# Shaping a minibinder for an actinomycete BRCT domain-containing protein

Target, a BRCT domain-containing protein from Actinomycetes (possibly one domain of it): MVVESGAPTVFLLVGLTGSGKTTYAQRVLEPRGAVRLSVDEVVFERHGRYGVDYPENTYFEKEAPVVAELHERLAELVAEGRDVVWDHGLWPRKDREAMKALVESAGGRWRLLYFPVGRDELLRRLAERNARGDANALVVTPEALDDFFARFEEPQGEGEEMVEPGWF

Starting binder, 63 residues: MSEEERRDKEAEEIAFAYVRALREGDEERLAEARRLLREYEDLPSYDLYIDFIFRRLGELLDQ

This is the structural model for those sequences.
Amino acid sequence: MVVESGAPTVFLLVGLTGSGKTTYAQRVLEPRGAVRLSVDEVVFERHGRYGVDYPENTYFEKEAPVVAELHERLAELVAEGRDVVWDHGLWPRKDREAMKALVESAGGRWRLLYFPVGRDELLRRLAERNARGDANALVVTPEALDDFFARFEEPQGEGEEMVEPGWF
Amino acid sequence: MSEEERRDKEAEEIAFAYVRALREGDEERLAEARRLLREYEDLPSYDLYIDFIFRRLGELLDQ
Repeated sequence: MVVESGAPTVFLLVGLTGSGKTTYAQRVLEPRGAVRLSVDEVVFERHGRYGVDYPENTYFEKEAPVVAELHERLAELVAEGRDVVWDHGLWPRKDREAMKALVESAGGRWRLLYFPVGRDELLRRLAERNARGDANALVVTPEALDDFFARFEEPQGEGEEMVEPGWF
Repeated sequence: MSEEERRDKEAEEIAFAYVRALREGDEERLAEARRLLREYEDLPSYDLYIDFIFRRLGELLDQ
């Protein structure tokens, strides 16, 4: 089998919730024919809302089969010649490397799209939420967020393409 | 069950407690969950719990 210049592209998205990555996928990539795979949407479609429609302590047993199924679906779509968007959980470097390998083994090409994390934007949203009404909204602090930002592995020398805020 | 499997279940419960503390605005329980979860940084699954928490925080911020 020869991989031609028209081999399907898998867009691997890296960014925190609220970074604009899902909006970019919906407004730029899907209209161009890419199939977006989202673990959160499939879990929602199958089981409903986290912490409302099922016991929260069952979340990972519900998520794990979906992750496995969507890895298989990604490979199937690539083998069918379809462009794909992988919209899930690629902030760790090791996960990005695993997804690149999966894409290549399926005969596709990957593009790693980095949506810079907006620490100031997340802090701004937190401050607005905390100012709204009564009570418990004031609890989440910048210090609590530091653990998340310290673990976020910003792409460096991985072939990433930066998507600037306001692109869309 | 293996030691790793046991530690995974412990870390999962802490991750759920973390998200509950975020939702309820319970600073004391949030700080405790933060502290406890760091004891599991060596687990292969640790990043799964961090990603789960990040996604739940984003949902809370979007309300």

The site combines exposed aromatic rings (target Phe60, Trp91 and Phe148), charged groups (target Asp40, Glu63 and Arg151) and a loop around target Val139. The binder meets it with three helices, chiefly helix 3. All structures and outcomes here are computed; nothing is measured.

Each trial mutates the incumbent, the best design so far. Residues belong to the binder unless marked as the target's.

## Helix 3 and its neighbours

Trial 1. Does the Tyr46Glu variant bind the target more tightly than the incumbent?

Prediction: No; binding is much weaker. Tyr46, in helix 3, rests against target Arg151. Glutamate forms a salt bridge there instead, as does Glu41, while Asp47 loses its own. The acids may be competing for one arginine, a poor exchange for the ring's packing.

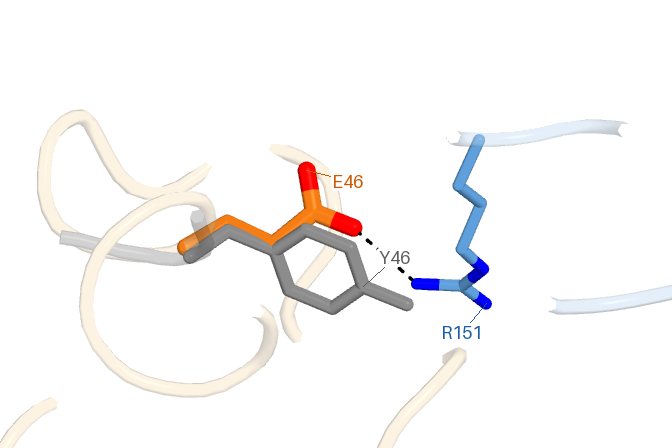
Tyr46Glu beside target Arg151, with the old side chain gray, the new one orange and the target's residue blue. In every panel, a dashed line is a polar contact in that particular model; only those that persist from model to model count as bonds in the text.

Trial 2. Does Tyr18Asn + Arg38Glu + Phe52Trp + Leu57Phe bind more tightly than the incumbent does?

Prediction: No, far less tightly. In helix 3, Phe52 normally lies against target Tyr50, Tyr59 and Phe60, and Leu57 against target Phe148. Larger side chains may not fit, but the variant has no reliable modelled placement, so its contacts cannot tell us.

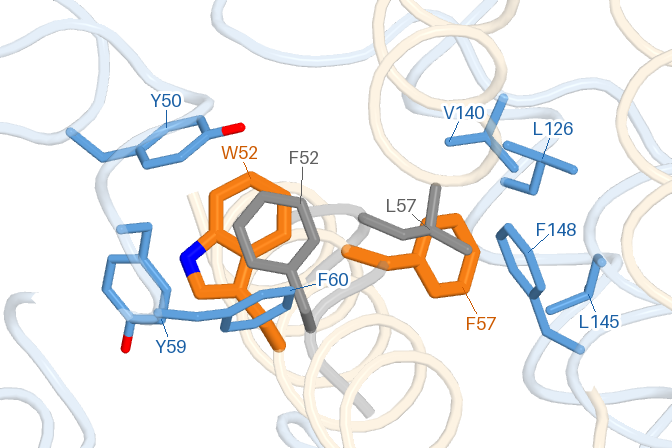
Phe52Trp and Leu57Phe with target Tyr50, Tyr59, Phe60 and Phe148.

Trial 3. After Glu27Ala + Leu48Met + Arg55Gln + Leu60Ser, does binding go down?

Prediction: Yes, it goes down. Arg55 forms salt bridges with target Asp40 and Glu63, whereas neutral glutamine reaches only the former, through a hydrogen bond. Ala27 also lets go of target Val139. These losses plausibly outweigh Ser60's new hydrogen bonds to target Arg129 and Leu138.

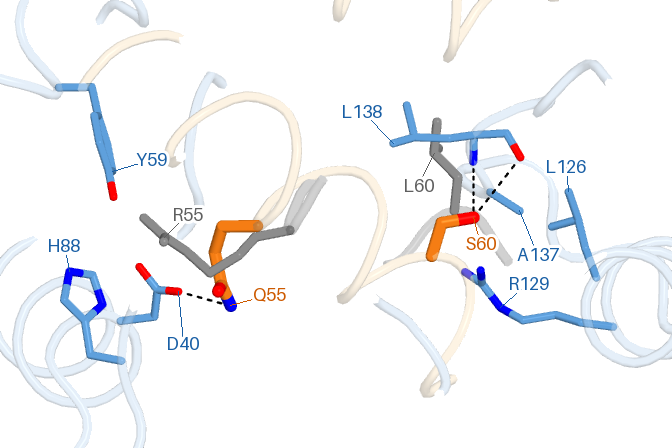
Arg55Gln and Leu60Ser with target Asp40, Tyr59, Arg129 and Leu138.

Trial 4. Is binding tighter with Tyr18Leu + Arg38His?

Prediction: No, it is essentially unchanged. Leu18 in helix 1 settles against target Phe148, which tyrosine only grazes, and His38 in helix 2 adds a hydrogen bond to target Asp147. The added contacts bring no evident benefit, and the starting design remains the incumbent.

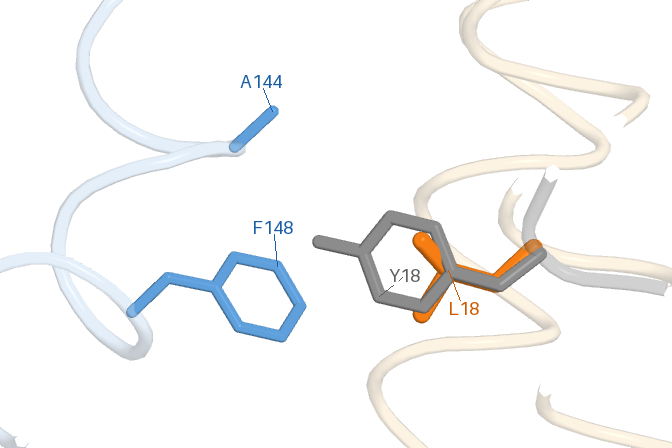
Tyr18Leu with target Ala144 and Phe148.

Trial 5. Does Arg23Lys + Asp47Trp + Leu48Phe + Leu60Gln hold the target more tightly?

Prediction: No, much less tightly. Trp47 lies against target Trp91, Pro92 and Arg151 but gives up aspartate's salt bridges to target Lys94 and Arg151. Phe48 only brushes target Phe60. Lost charge pairing is a possible cause, though four mutations share the result.

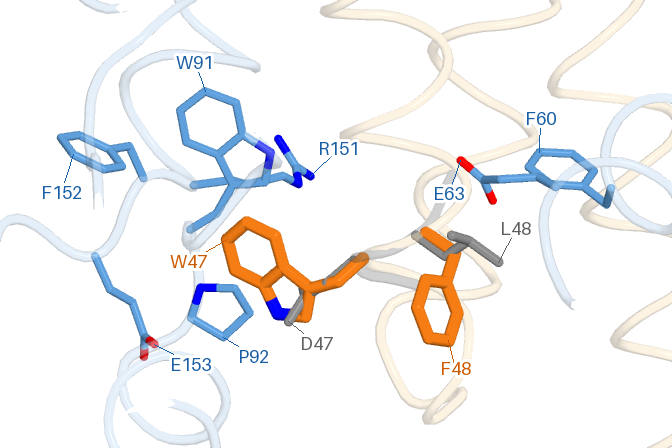
Asp47Trp and Leu48Phe with target Phe60, Trp91, Pro92 and Arg151.

## The target's Val139 loop and aromatic patches

Trial 6. After Leu22Ile, does binding go down?

Prediction: No, it goes up instead. Both side chains reach from helix 1 to target Val140, but with isoleucine the backbone also hydrogen bonds to that of target Val139, and Leu57 gains contact with target Val140. Branching nearer the backbone may seat the binder better against this loop. The variant becomes the incumbent.

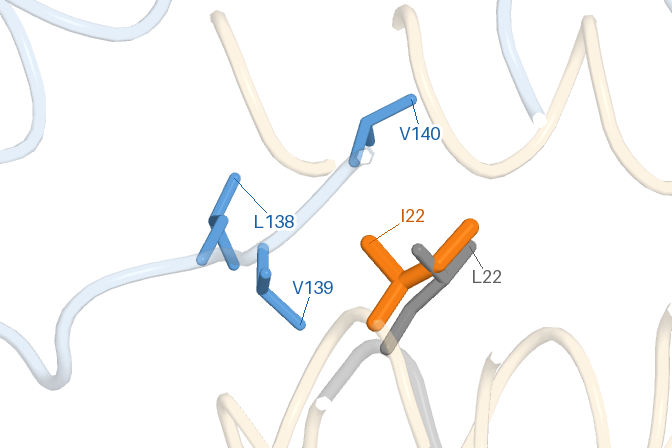
Leu22Ile with target Leu138, Val139 and Val140.

Trial 7. Does Glu12Phe + Leu48Tyr + Phe54Ser + Leu61Ser bind more tightly than the incumbent?

Prediction: No; binding is much weaker. Ser54 loses phenylalanine's reach to target Leu16, and Ser61 scarcely meets target Arg125 and Leu126, where leucine packs. Small polar side chains probably leave this surface underfilled, despite a new hydrogen bond from Tyr48 to target Glu63.

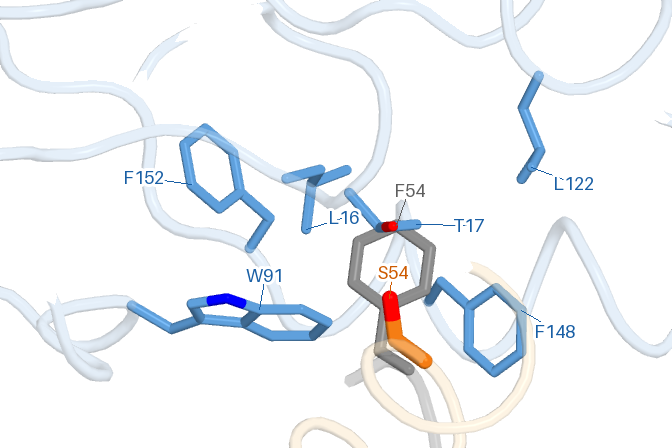
Phe54Ser with target Leu16, Trp91 and Phe148.

Trial 8. Does Arg20Gln + Glu24Arg + Ile53Met + Arg55Asp grip the target more tightly?

Prediction: No, far less tightly. No dependable complex emerges to explain why. In the incumbent, Arg20 pairs with target Glu56, and Arg55 with target Asp40 and Glu63, so removing both positive charges and setting aspartate among acids is likely costly.

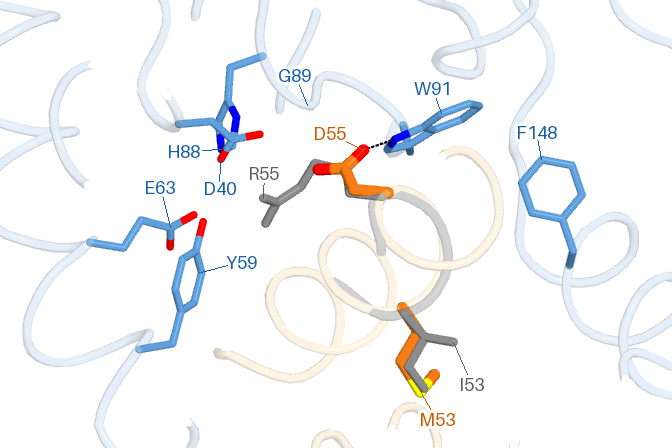
Arg55Asp and Ile53Met with target Asp40, Glu63 and Phe148.

Trial 9. Does binding drop after Glu27Leu?

Prediction: No, it stays about level. Leucine keeps this helix 2 position against target Val139 and loses contact with target Thr141. The charge seems dispensable, and the incumbent keeps Glu27.

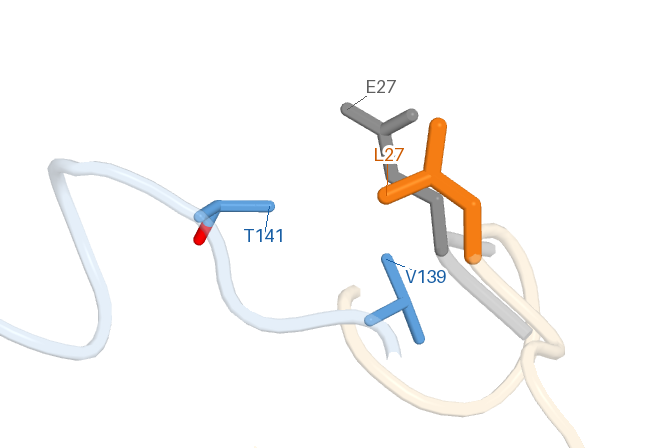
Glu27Leu with target Val139 and Thr141.

Trial 10. Is binding tighter with Ile50Met + Asp51Ser?

Prediction: Yes, it is tighter. Ile50 only skims the target, while the longer, flexible methionine extends from helix 3 to target Asp147, Phe148 and Arg151. Ser51 rests on target Trp91, which Asp51 hardly reaches in the incumbent. Either mutation could supply the gain, and both are carried forward.

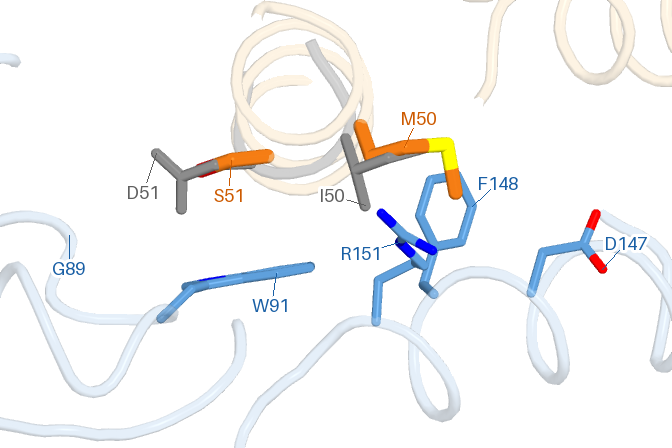
Ile50Met and Asp51Ser with target Trp91, Asp147, Phe148 and Arg151.

## The faces of helices 1 and 2

Trial 11. Does Phe16Lys + Arg23Phe bind more tightly than the incumbent does?

Prediction: No, less tightly. Lys16 stays beside target Glu56 and Asn57 but loses phenylalanine's contacts with target Tyr50 and Phe60. Position 23 retains its backbone hydrogen bond to target Asn136, so lost aromatic packing is the likelier cause.

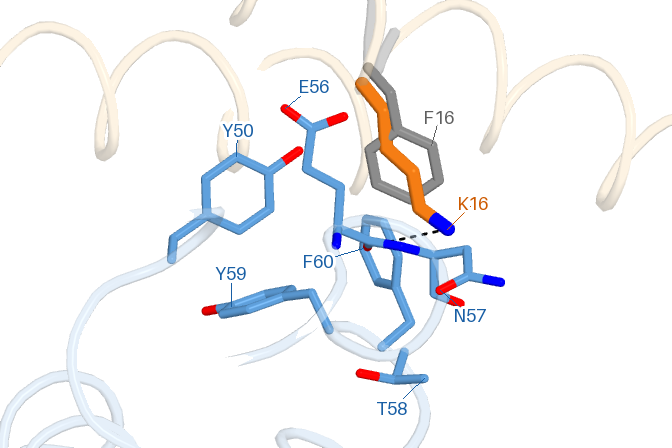
Phe16Lys with target Tyr50, Glu56, Asn57 and Phe60.

Trial 12. After Arg23Lys + Arg34Trp + Leu48Lys + Arg56Glu, does binding go down?

Prediction: Yes, sharply. Trp34 covers much the same patch as arginine, without its salt bridge to target Asp147 or its hydrogen bond to the backbone of target Glu143. Glu56 cannot pair with target Asp40, and Ile22 loses its backbone bond. These polar losses probably add up.

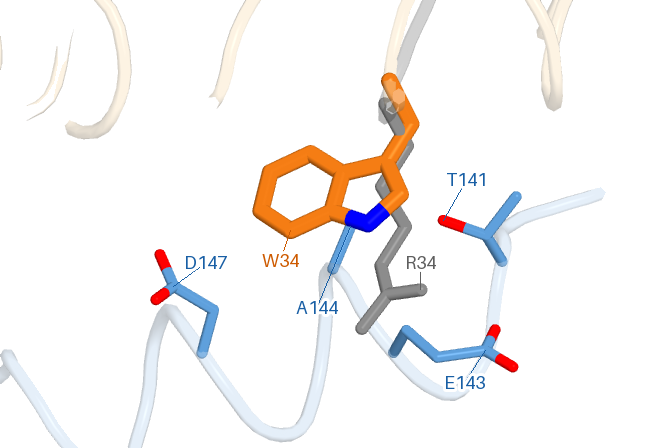
Arg34Trp with target Thr141, Glu143, Ala144 and Asp147.

## Around target Trp91 and Phe60

Trial 13. Does Leu30Tyr + Leu48Phe + Phe54Trp + Leu61Ile bind more tightly than the incumbent?

Prediction: Yes, it binds more tightly. Trp54 keeps most of phenylalanine's neighbours and adds target Phe149 and Phe152, apparently filling a hydrophobic pocket more fully. Tyr30 in helix 2 preserves leucine's loop contacts and adds hydrogen bonds to target Thr141. Ile61 gains target Leu122, while position 48 stays on target Phe60. All four enter the incumbent and share the credit.

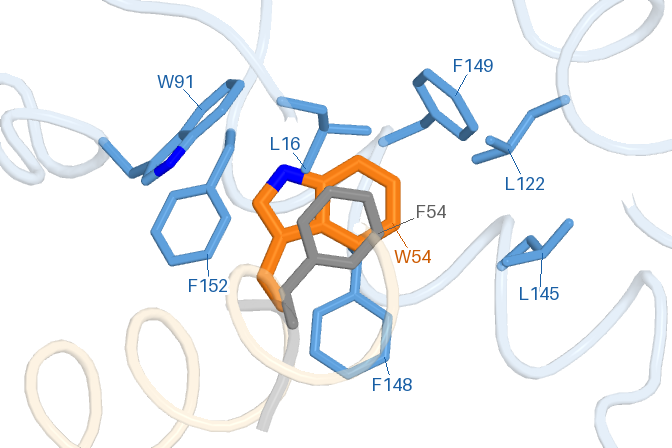
Phe54Trp with target Leu16, Trp91, Phe148, Phe149 and Phe152.

Trial 14. Does Arg23Lys + Phe48Trp + Arg56Gln + Gln63Glu hold the target more tightly?

Prediction: No, less tightly. Lys23 lacks arginine's salt bridge to target Glu56, Trp48 loosens from target Phe60, and Gln56 loses a hydrogen bond to target Tyr59. A new salt bridge from the binder's Glu63 to target Arg129 apparently cannot compensate.

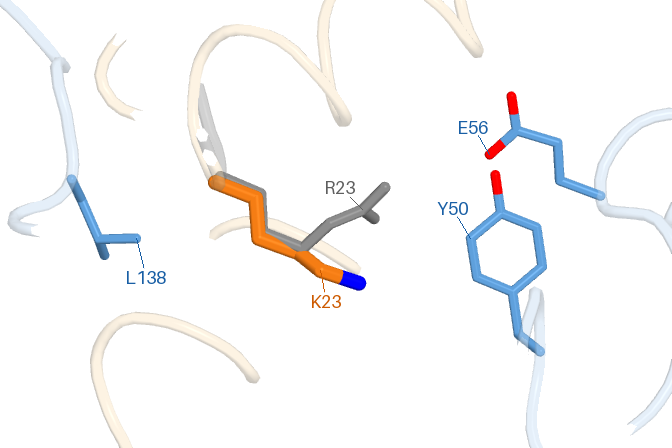
Arg23Lys with target Tyr50, Glu56 and Leu138.

Trial 15. Does binding fall after Phe48Lys + Trp54Phe?

Prediction: Yes, it falls. Lys48 still lies against target Phe60, but the smaller ring at 54 no longer reaches target Phe149 or Phe152. This fits a preference for tryptophan, although the lysine may contribute.

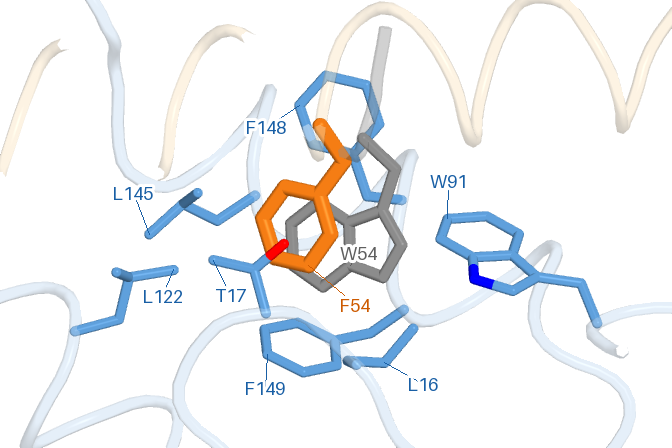
Trp54Phe with target Leu16, Trp91, Phe148 and Phe149.

Trial 16. Is binding tighter with Glu12Trp?

Prediction: No; it is much weaker. Either side chain reaches from helix 1 to target Phe60, but with tryptophan present, Phe48 and Tyr49 both lose contact with that ring. The added bulk seems to displace helix 3's packing.

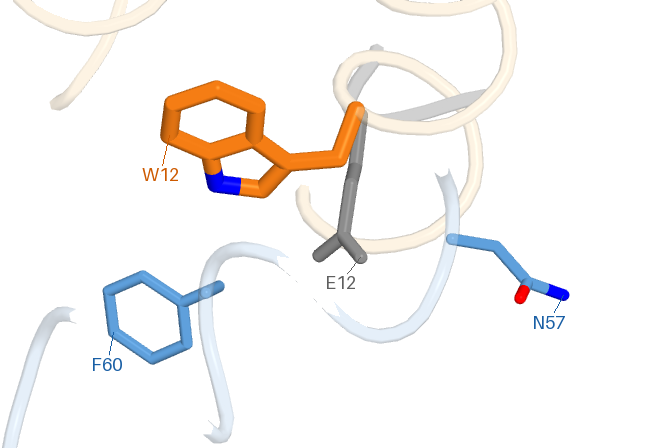
Glu12Trp with target Asn57 and Phe60.

Trial 17. Does Met50Phe + Trp54Val bind more tightly than the incumbent does?

Prediction: No, far less tightly. Val54 retains target Trp91 and Phe148 but loses target Leu16, Leu122, Phe149 and Phe152. Phe50 trades target Phe152 for target Trp91. An underfilled pocket is the likely reason, though neither mutation is tested alone.

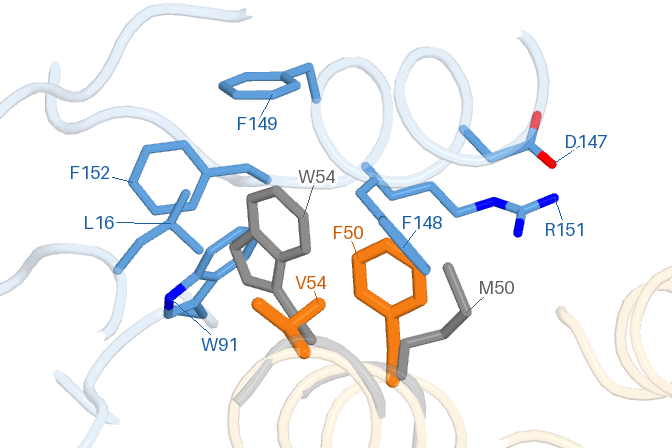
Trp54Val and Met50Phe with target Leu16, Trp91, Phe148 and Phe152.

Trial 18. After Ser51Pro, does binding go down?

Prediction: Yes, a long way. Position 51 shifts from target Phe152 to target Trp91, and Met50 also loses target Phe152. Proline lacks the backbone hydrogen that helices use for bonding, so it probably distorts helix 3.

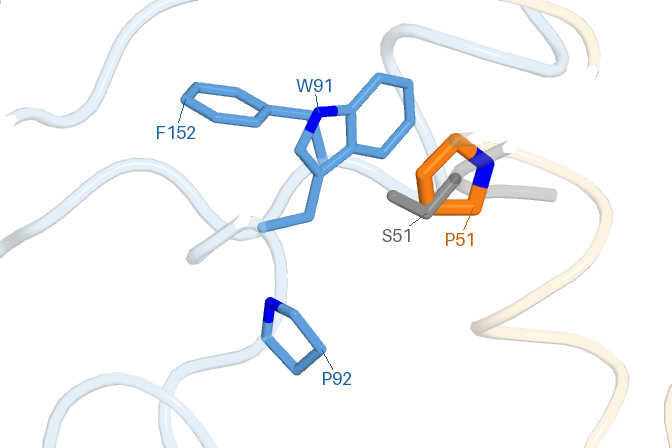
Ser51Pro with target Trp91, Pro92 and Phe152.

## The whole interface

Which design comes out best?

The incumbent from trial 13 does, with much stronger predicted binding than the start. It carries Leu22Ile + Leu30Tyr + Leu48Phe + Ile50Met + Asp51Ser + Phe54Trp + Leu61Ile.

Final binder: MSEEERRDKEAEEIAFAYVRAIREGDEERYAEARRLLREYEDLPSYDFYMSFIWRRLGELIDQ

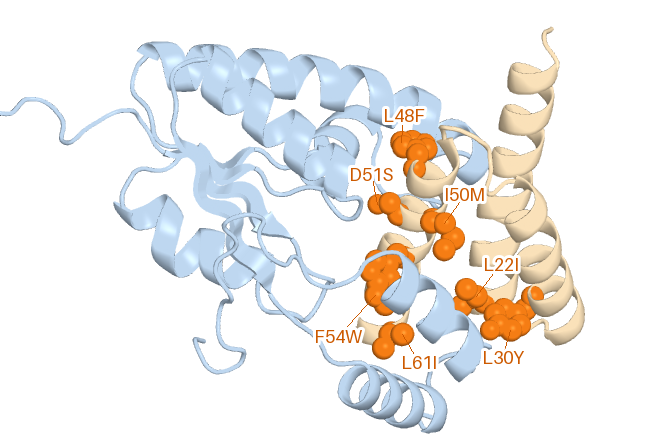
The final complex, with the target pale blue, the binder pale orange and side chains that differ from the start as orange spheres.

What does this target want from a binder?

The predictions favor close hydrophobic packing along helix 3: tryptophan at 54, flexible methionine at 50 beside a small serine at 51, and an aliphatic side chain at 61. These preferences come from combined mutations, so individual shares are uncertain. At the target's Val139 loop they favor isoleucine at 22, the only gain isolated to one mutation, while Tyr30 offers hydrogen bonds nearby.

Around this core, the favored design keeps aromatic rings at 16, 46 and 52, aspartate at 47 facing target Arg151, and arginines at 20, 23, 34 and 55 facing target acids. The predictions argue against shrinking 54, stripping those charges, or introducing glutamate at 46, tryptophan at 12 or proline at 51.